The target is a protein phosphatase from Alphaproteobacteria.

Target sequence: MIHMQESDLEVAENEKSVAVPVHEVTHADGRKTMLYVGNQAAACDADTLLALNITSTLNVSVNIIVPAMQLADGTHVRRANVGLIDGNGNPASYLAGAVLTLHGLLNQASPGKPHYPAHRYGNVLVNCRGGRSRSVTVLGLYMHLTAPDQWPTLASAIDHIRTLRGNAAHYPLQPMIEMAERLIDHGALAKLLEI

Starting binder sequence: SEFASLRESLERLKEAAQRLQEAVDEDGADDPEELRRLTEDVEKAAEVVRENFFQLTFLGLQGEPEFQELKRQFVRVMEQFGQLRQRIQ

Modelled complex:
Amino acid sequence: MIHMQESDLEVAENEKSVAVPVHEVTHADGRKTMLYVGNQAAACDADTLLALNITSTLNVSVNIIVPAMQLADGTHVRRANVGLIDGNGNPASYLAGAVLTLHGLLNQASPGKPHYPAHRYGNVLVNCRGGRSRSVTVLGLYMHLTAPDQWPTLASAIDHIRTLRGNAAHYPLQPMIEMAERLIDHGALAKLLEI
Amino acid sequence: SEFASLRESLERLKEAAQRLQEAVDEDGADDPEELRRLTEDVEKAAEVVRENFFQLTFLGLQGEPEFQELKRQFVRVMEQFGQLRQRIQ
């Protein structure tokens, strides 16, 4: 059973595209990628994705289907999905998998095949249904583990995202934060991201 | 206003797209190097527009009516560009 309680204002907000830039990655070759947190509506909003140069999305909601999409300029949006339950019930491997998948999206470009075009680098949106809990946790964990000088604790990364997104203080949900802290304490995920 | 740079960059993008449109319409590409240059000009202008959208989003202005209108104009120009690229290939 998945049960999420949202305020009336949050329910209304879910129908609007929300995509907020939260962290810039500077790659070793000088390429820059902006990470966005956002909701399902933004992930399905081709015009917003085009305007923000978002060419990849990672959906981390278990109950959401994000359809294939081509932007007005011909870009095919790369979709990855790692479905998390908001709250208890996730295996640690799925939260770790979401973080590793994000890292892959940042560092891989497909050369294309006769049946589909090449992927081009651009910005990355990590979305869940509302952009308040699951996506914030995945991004906060990634930011802490890959940029610890800038984000010395999970809480510092999450506070930054919460402030920019304008989320209520109880987001992300405590079970999400507890799983992320366990992955930090375990240490293997951090070592895999260093490769 | 905060939208001045976005409006200006969008005008430059429309101008670049128009130059490419005219070149494609004139007996096709007697000069493939010129078509490549004009295509690159559109791509560079679009990058400037996208940077302006990013800055306005960072300032929290994506909900403003002018943001939404300029986004619609950008989509239309990028649709035009996509069609032109297909005709060149």

All structures and effects described here are computational predictions, and none has been confirmed by experiment.

The first design carries G82H, in the binder's third helix, and is predicted to stabilize the complex relative to the starting binder. Gly82 only grazes the target's Asp73, whereas His82 rests against both Asp73 and Gly74 in that target loop. The added side chain probably fills space that glycine leaves empty. Although binder Glu79 loses its contact with target Ala72, this design becomes the reference, the best so far, to which new mutations are added.

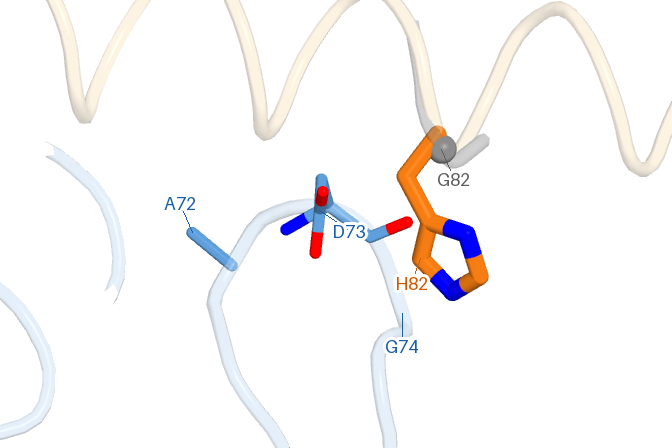
G82H beside target Ala72, Asp73 and Gly74, with the old residue in gray, the new side chain in orange and target residues in blue. Dashes in these pictures mark polar contacts in a single prediction; the text goes by what most predictions agree on, which may be fewer bonds.

R50Q, in the second helix, is predicted to destabilize the complex greatly. In the reference, binder Arg50 lies against target Asn53 and forms a salt bridge with target Asp73, though it also sits near the target's positive Arg120. With glutamine, the binder cannot be placed reliably. Losing the salt bridge may matter in this background, but there are no new contacts to confirm it.

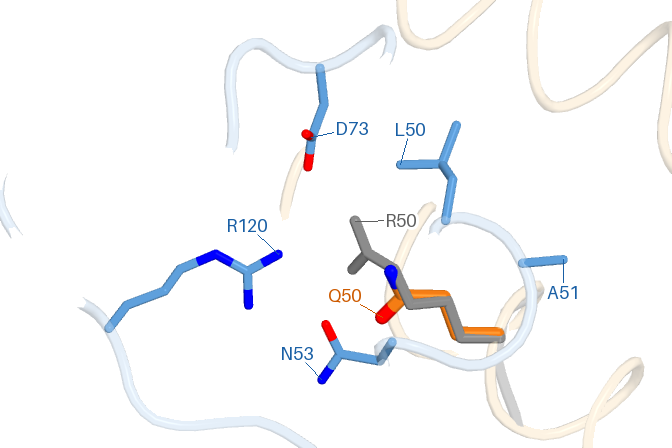
R50Q overlaid on the reference pose, with target Leu50, Ala51, Asn53, Asp73 and Arg120.

A large destabilization is also predicted for V75I, in the third helix. Val75 touches target Asp47, and isoleucine keeps that contact while also reaching target Leu50. The extra carbon may crowd a closely fitted spot against the target helix, so an added contact need not be a gain. Valine stays.

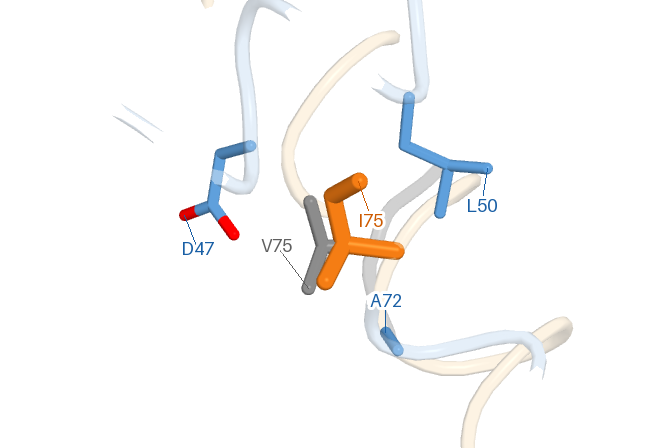
V75I with target Asp47, Leu50 and Ala72.

F54M, in the second helix, is predicted to stabilize the complex substantially. Phe54 sits against Pro21 and Met34 on the target's strands. In this model Met54 touches only Met34, and binder Thr57 loses a contact with Pro21. The shorter list of contacts does not explain the gain, though a flexible hydrophobic chain may fit this surface better than a rigid ring. The reference now carries G82H and F54M.

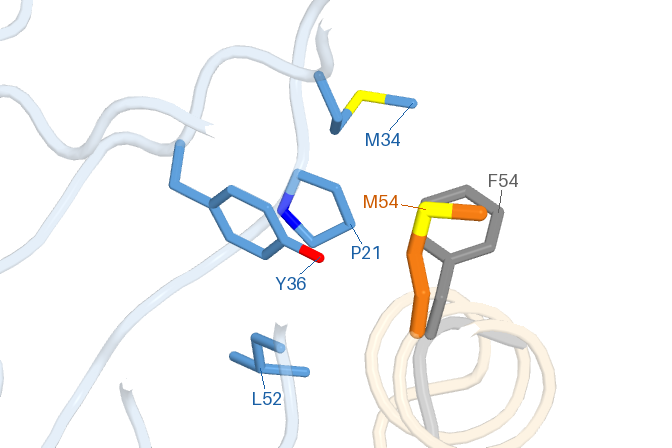
F54M with target Pro21, Met34, Tyr36 and Leu52.

With R50T, the complex is predicted to be far less stable. Binder Arg50 still meets target Asn53 near Arg120, while the threonine design has no dependable placement. This reference lacks the salt bridge to target Asp73, so its loss cannot be the cause. Threonine's short, branched side chain may fail to reach Asn53 or may suit the helix poorly.

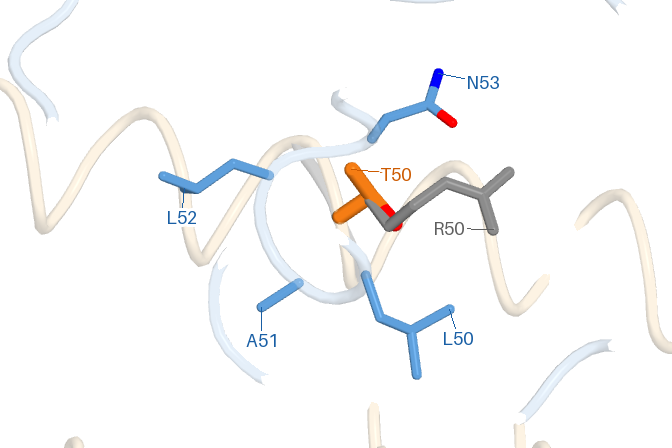
R50T overlaid on the reference pose, with target Leu50, Ala51, Leu52 and Asn53.

The next design combines R50G and F58L, both in the second helix, and is predicted to destabilize the complex severely. The binder docks differently: its Gly50 has no lasting contact to replace the one with target Asn53, and its residue 58 leaves target Pro21 for Ala12 and Glu13. Glycine removes a side chain and tends to weaken helices, but this design alone cannot apportion the loss.

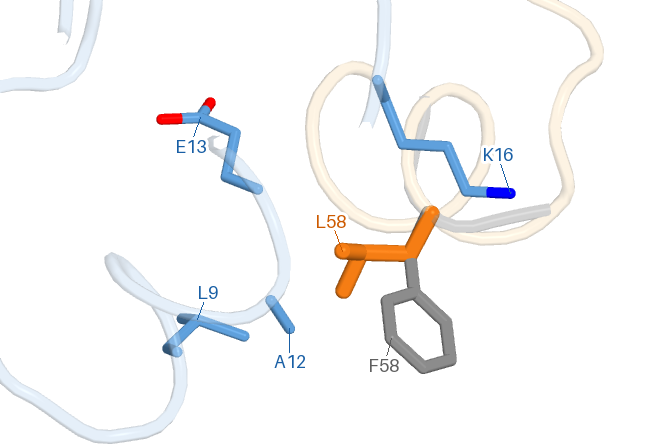
F58L with target Leu9, Ala12, Glu13 and Lys16, the reference binder superimposed on the new pose.

Together, F53S in the second helix and E79D in the third are predicted to destabilize the complex. Ser53 still touches target Ala51, as Phe53 does, but offers a small polar group in place of a broad nonpolar ring. The shorter Asp79 only brushes target Ala72, against which Glu79 rests in the reference. Either change could cost packing, and neither is kept.

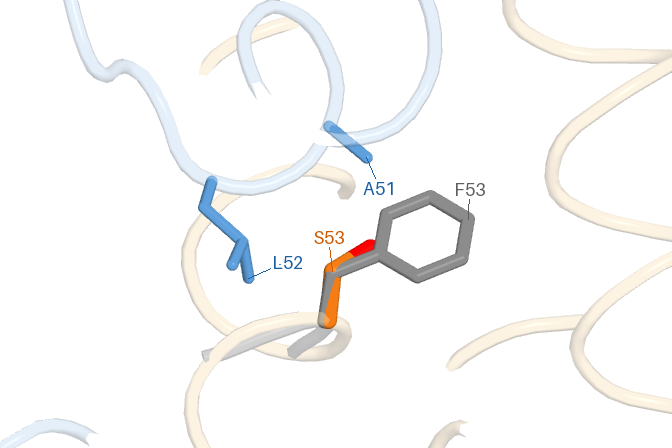
F53S with target Ala51 and Leu52.

D30G leaves the predicted stability essentially unchanged. The position lies in a binder loop, and neither aspartate nor glycine makes consistent contact with the target, which probably explains the indifference. The reference keeps Asp30.

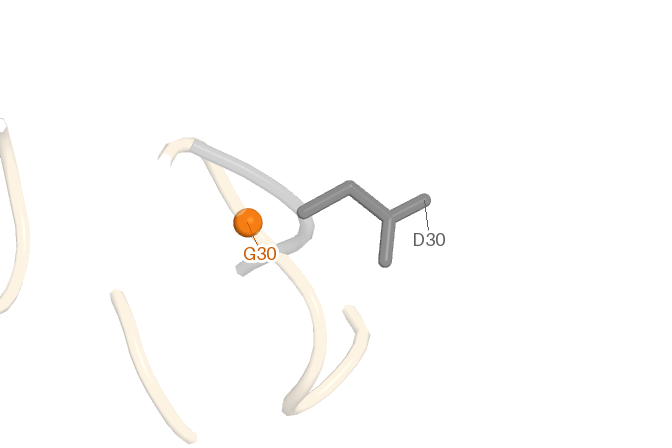
D30G, with no target residue near enough to be drawn.

On its own, F58L is predicted neither to stabilize nor to destabilize the complex, and it is not adopted. Leucine lies against target Pro21 just as phenylalanine does, so an aromatic ring seems unnecessary here. This suggests that the earlier loss with R50G and F58L comes from the glycine or from the combination.

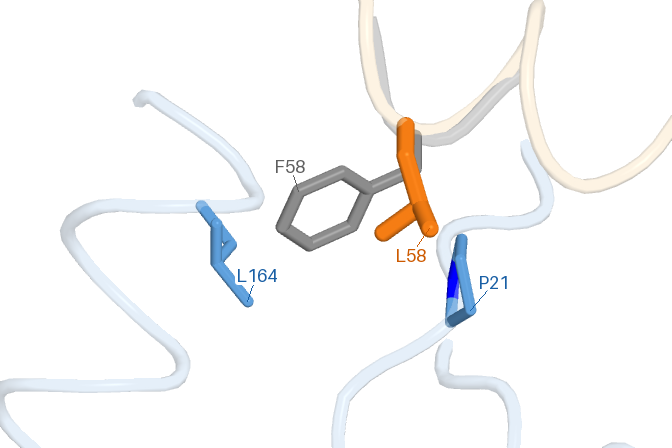
F58L with target Pro21 and Leu164.

Pairing F58L with E79G is predicted to destabilize the complex. Binder Leu58 touches target Pro21 and now Leu52, while Gly79 gives up the contact with target Ala72. Since F58L alone is neutral, E79G or the pairing is the likely cause, perhaps through that lost contact or a more flexible third helix.

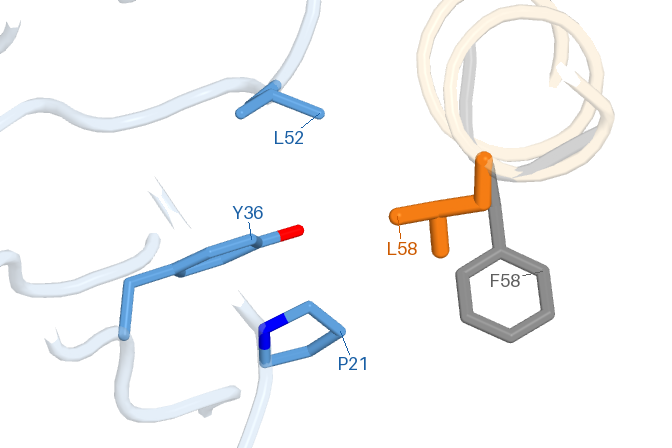
F58L with target Pro21, Tyr36 and Leu52, the reference binder superimposed on the new pose.

A design with R50Q and the third-helix mutation F81L is predicted to stabilize the complex. Binder Gln50 keeps the contact with target Asn53, adds a hydrogen bond to the backbone of target Leu50, and removes a positive charge from beside target Arg120. Binder residue 81 has no persistent target contact before or after, and binder Arg85 loses its hydrogen bond to the backbone of target Asp73.

A neutral amide looks well suited to this spot, yet R50Q alone is strongly unfavorable in the earlier background. The difference could lie in F81L, or in F54M, after which arginine has no salt bridge to lose. Neither new mutation can take sole credit, and both join the reference.

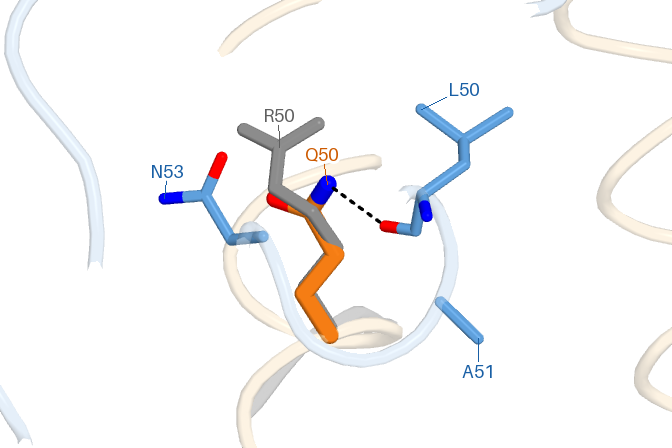
R50Q with target Leu50, Ala51 and Asn53.

F74W, in the third helix, is predicted to destabilize the complex sharply. Binder Phe74 nestles against Leu50 and Ala51 on the target helix, and with tryptophan no reliable binding arrangement emerges. The larger ring system is probably too bulky for that space.

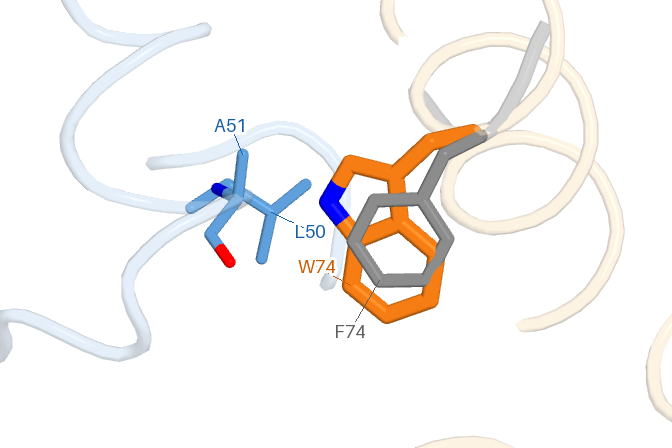
F74W overlaid on the reference pose, with target Leu50 and Ala51.

Predicted stability holds about level with R76E and E79G, both in the third helix, and neither is carried forward. Binder residue 76 has no regular target partner with either charge, and residue 79 only skims target Ala72 before and after. Glu79 already makes little contact in this reference, which may be why glycine is tolerated here, although compensation by R76E cannot be excluded.

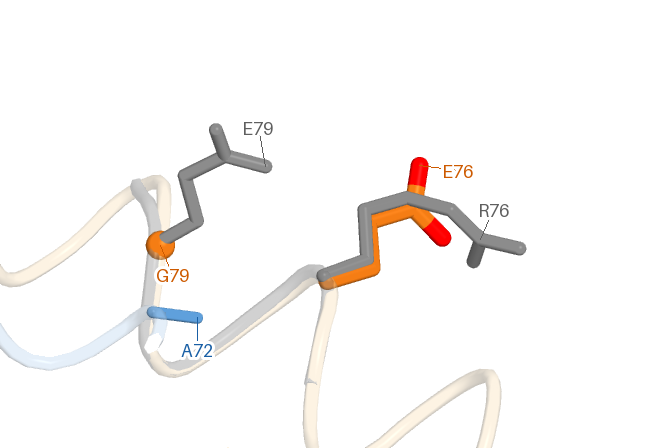
R76E and E79G with target Ala72.

E79L likewise makes no appreciable difference to the modelled stability. Leucine, like glutamate, scarcely reaches target Ala72, so a hydrophobic side chain apparently finds little to bury here. The reference is unchanged.

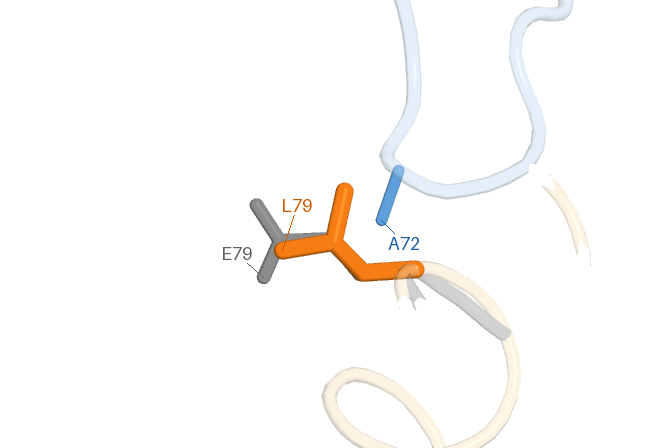
E79L with target Ala72.

K71Y, in the third helix, is predicted to destabilize the complex heavily. Binder Lys71 runs along target Asp47 and Ala51 and donates a hydrogen bond to target Thr48, whereas the tyrosine design's placement is uncertain. A rigid, neutral ring probably cannot reproduce the fit of a flexible, positively charged chain beside an aspartate.

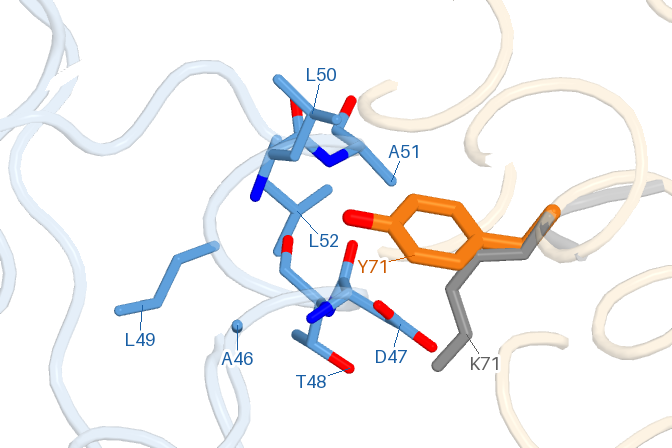
K71Y overlaid on the reference pose, with target residues Ala46 through Leu52, including Asp47, Thr48 and Ala51.

The best design overall carries R50Q, F54M, F81L and G82H. Its interface is modelled with confidence, and its complex is predicted to be far more stable than the starting one.

Final binder sequence: SEFASLRESLERLKEAAQRLQEAVDEDGADDPEELRRLTEDVEKAAEVVQENFMQLTFLGLQGEPEFQELKRQFVRVMEQLHQLRQRIQ

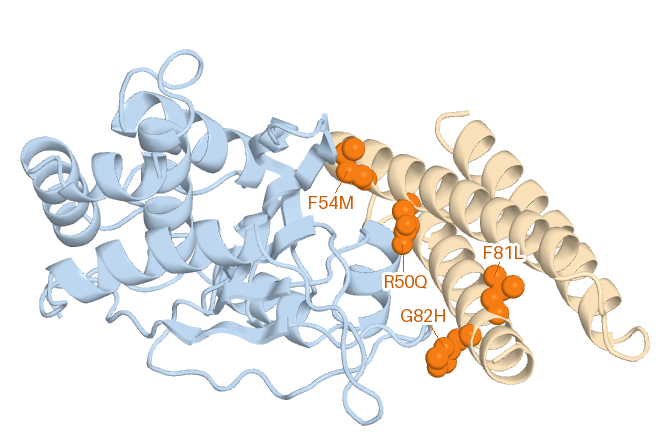
The final complex, with the target in pale blue, the binder in pale orange and the side chains that differ from the start as orange spheres.

The predictions favor a binder whose second and third helices fit closely around the target's helical stretch from Asp47 to Ala51. On the binder, this calls for lysine at 71 to hydrogen-bond with target Thr48, phenylalanine at 74 and probably at 53, and a compact valine at 75. Binder Met78, never varied, spans target Leu50 and Asp73. On the target's strands, Pro21 and Met34 favor a flexible methionine at binder position 54, with phenylalanine or leucine at 58. The target loop at Asp73 and Gly74 favors histidine over glycine at binder position 82, where the final model adds a hydrogen bond to the Asp73 backbone. Binder position 50 appears to need a long polar side chain reaching target Asn53, with glutamine favored only in the design that also has Met54 and Leu81.

The predictions argue against bulkier residues at binder positions 71, 74 and 75, short ones at 50, and possibly shortening residue 79 when it rests on target Ala72. The mutations tried at binder positions 30, 76 and 79 bring no predicted gain.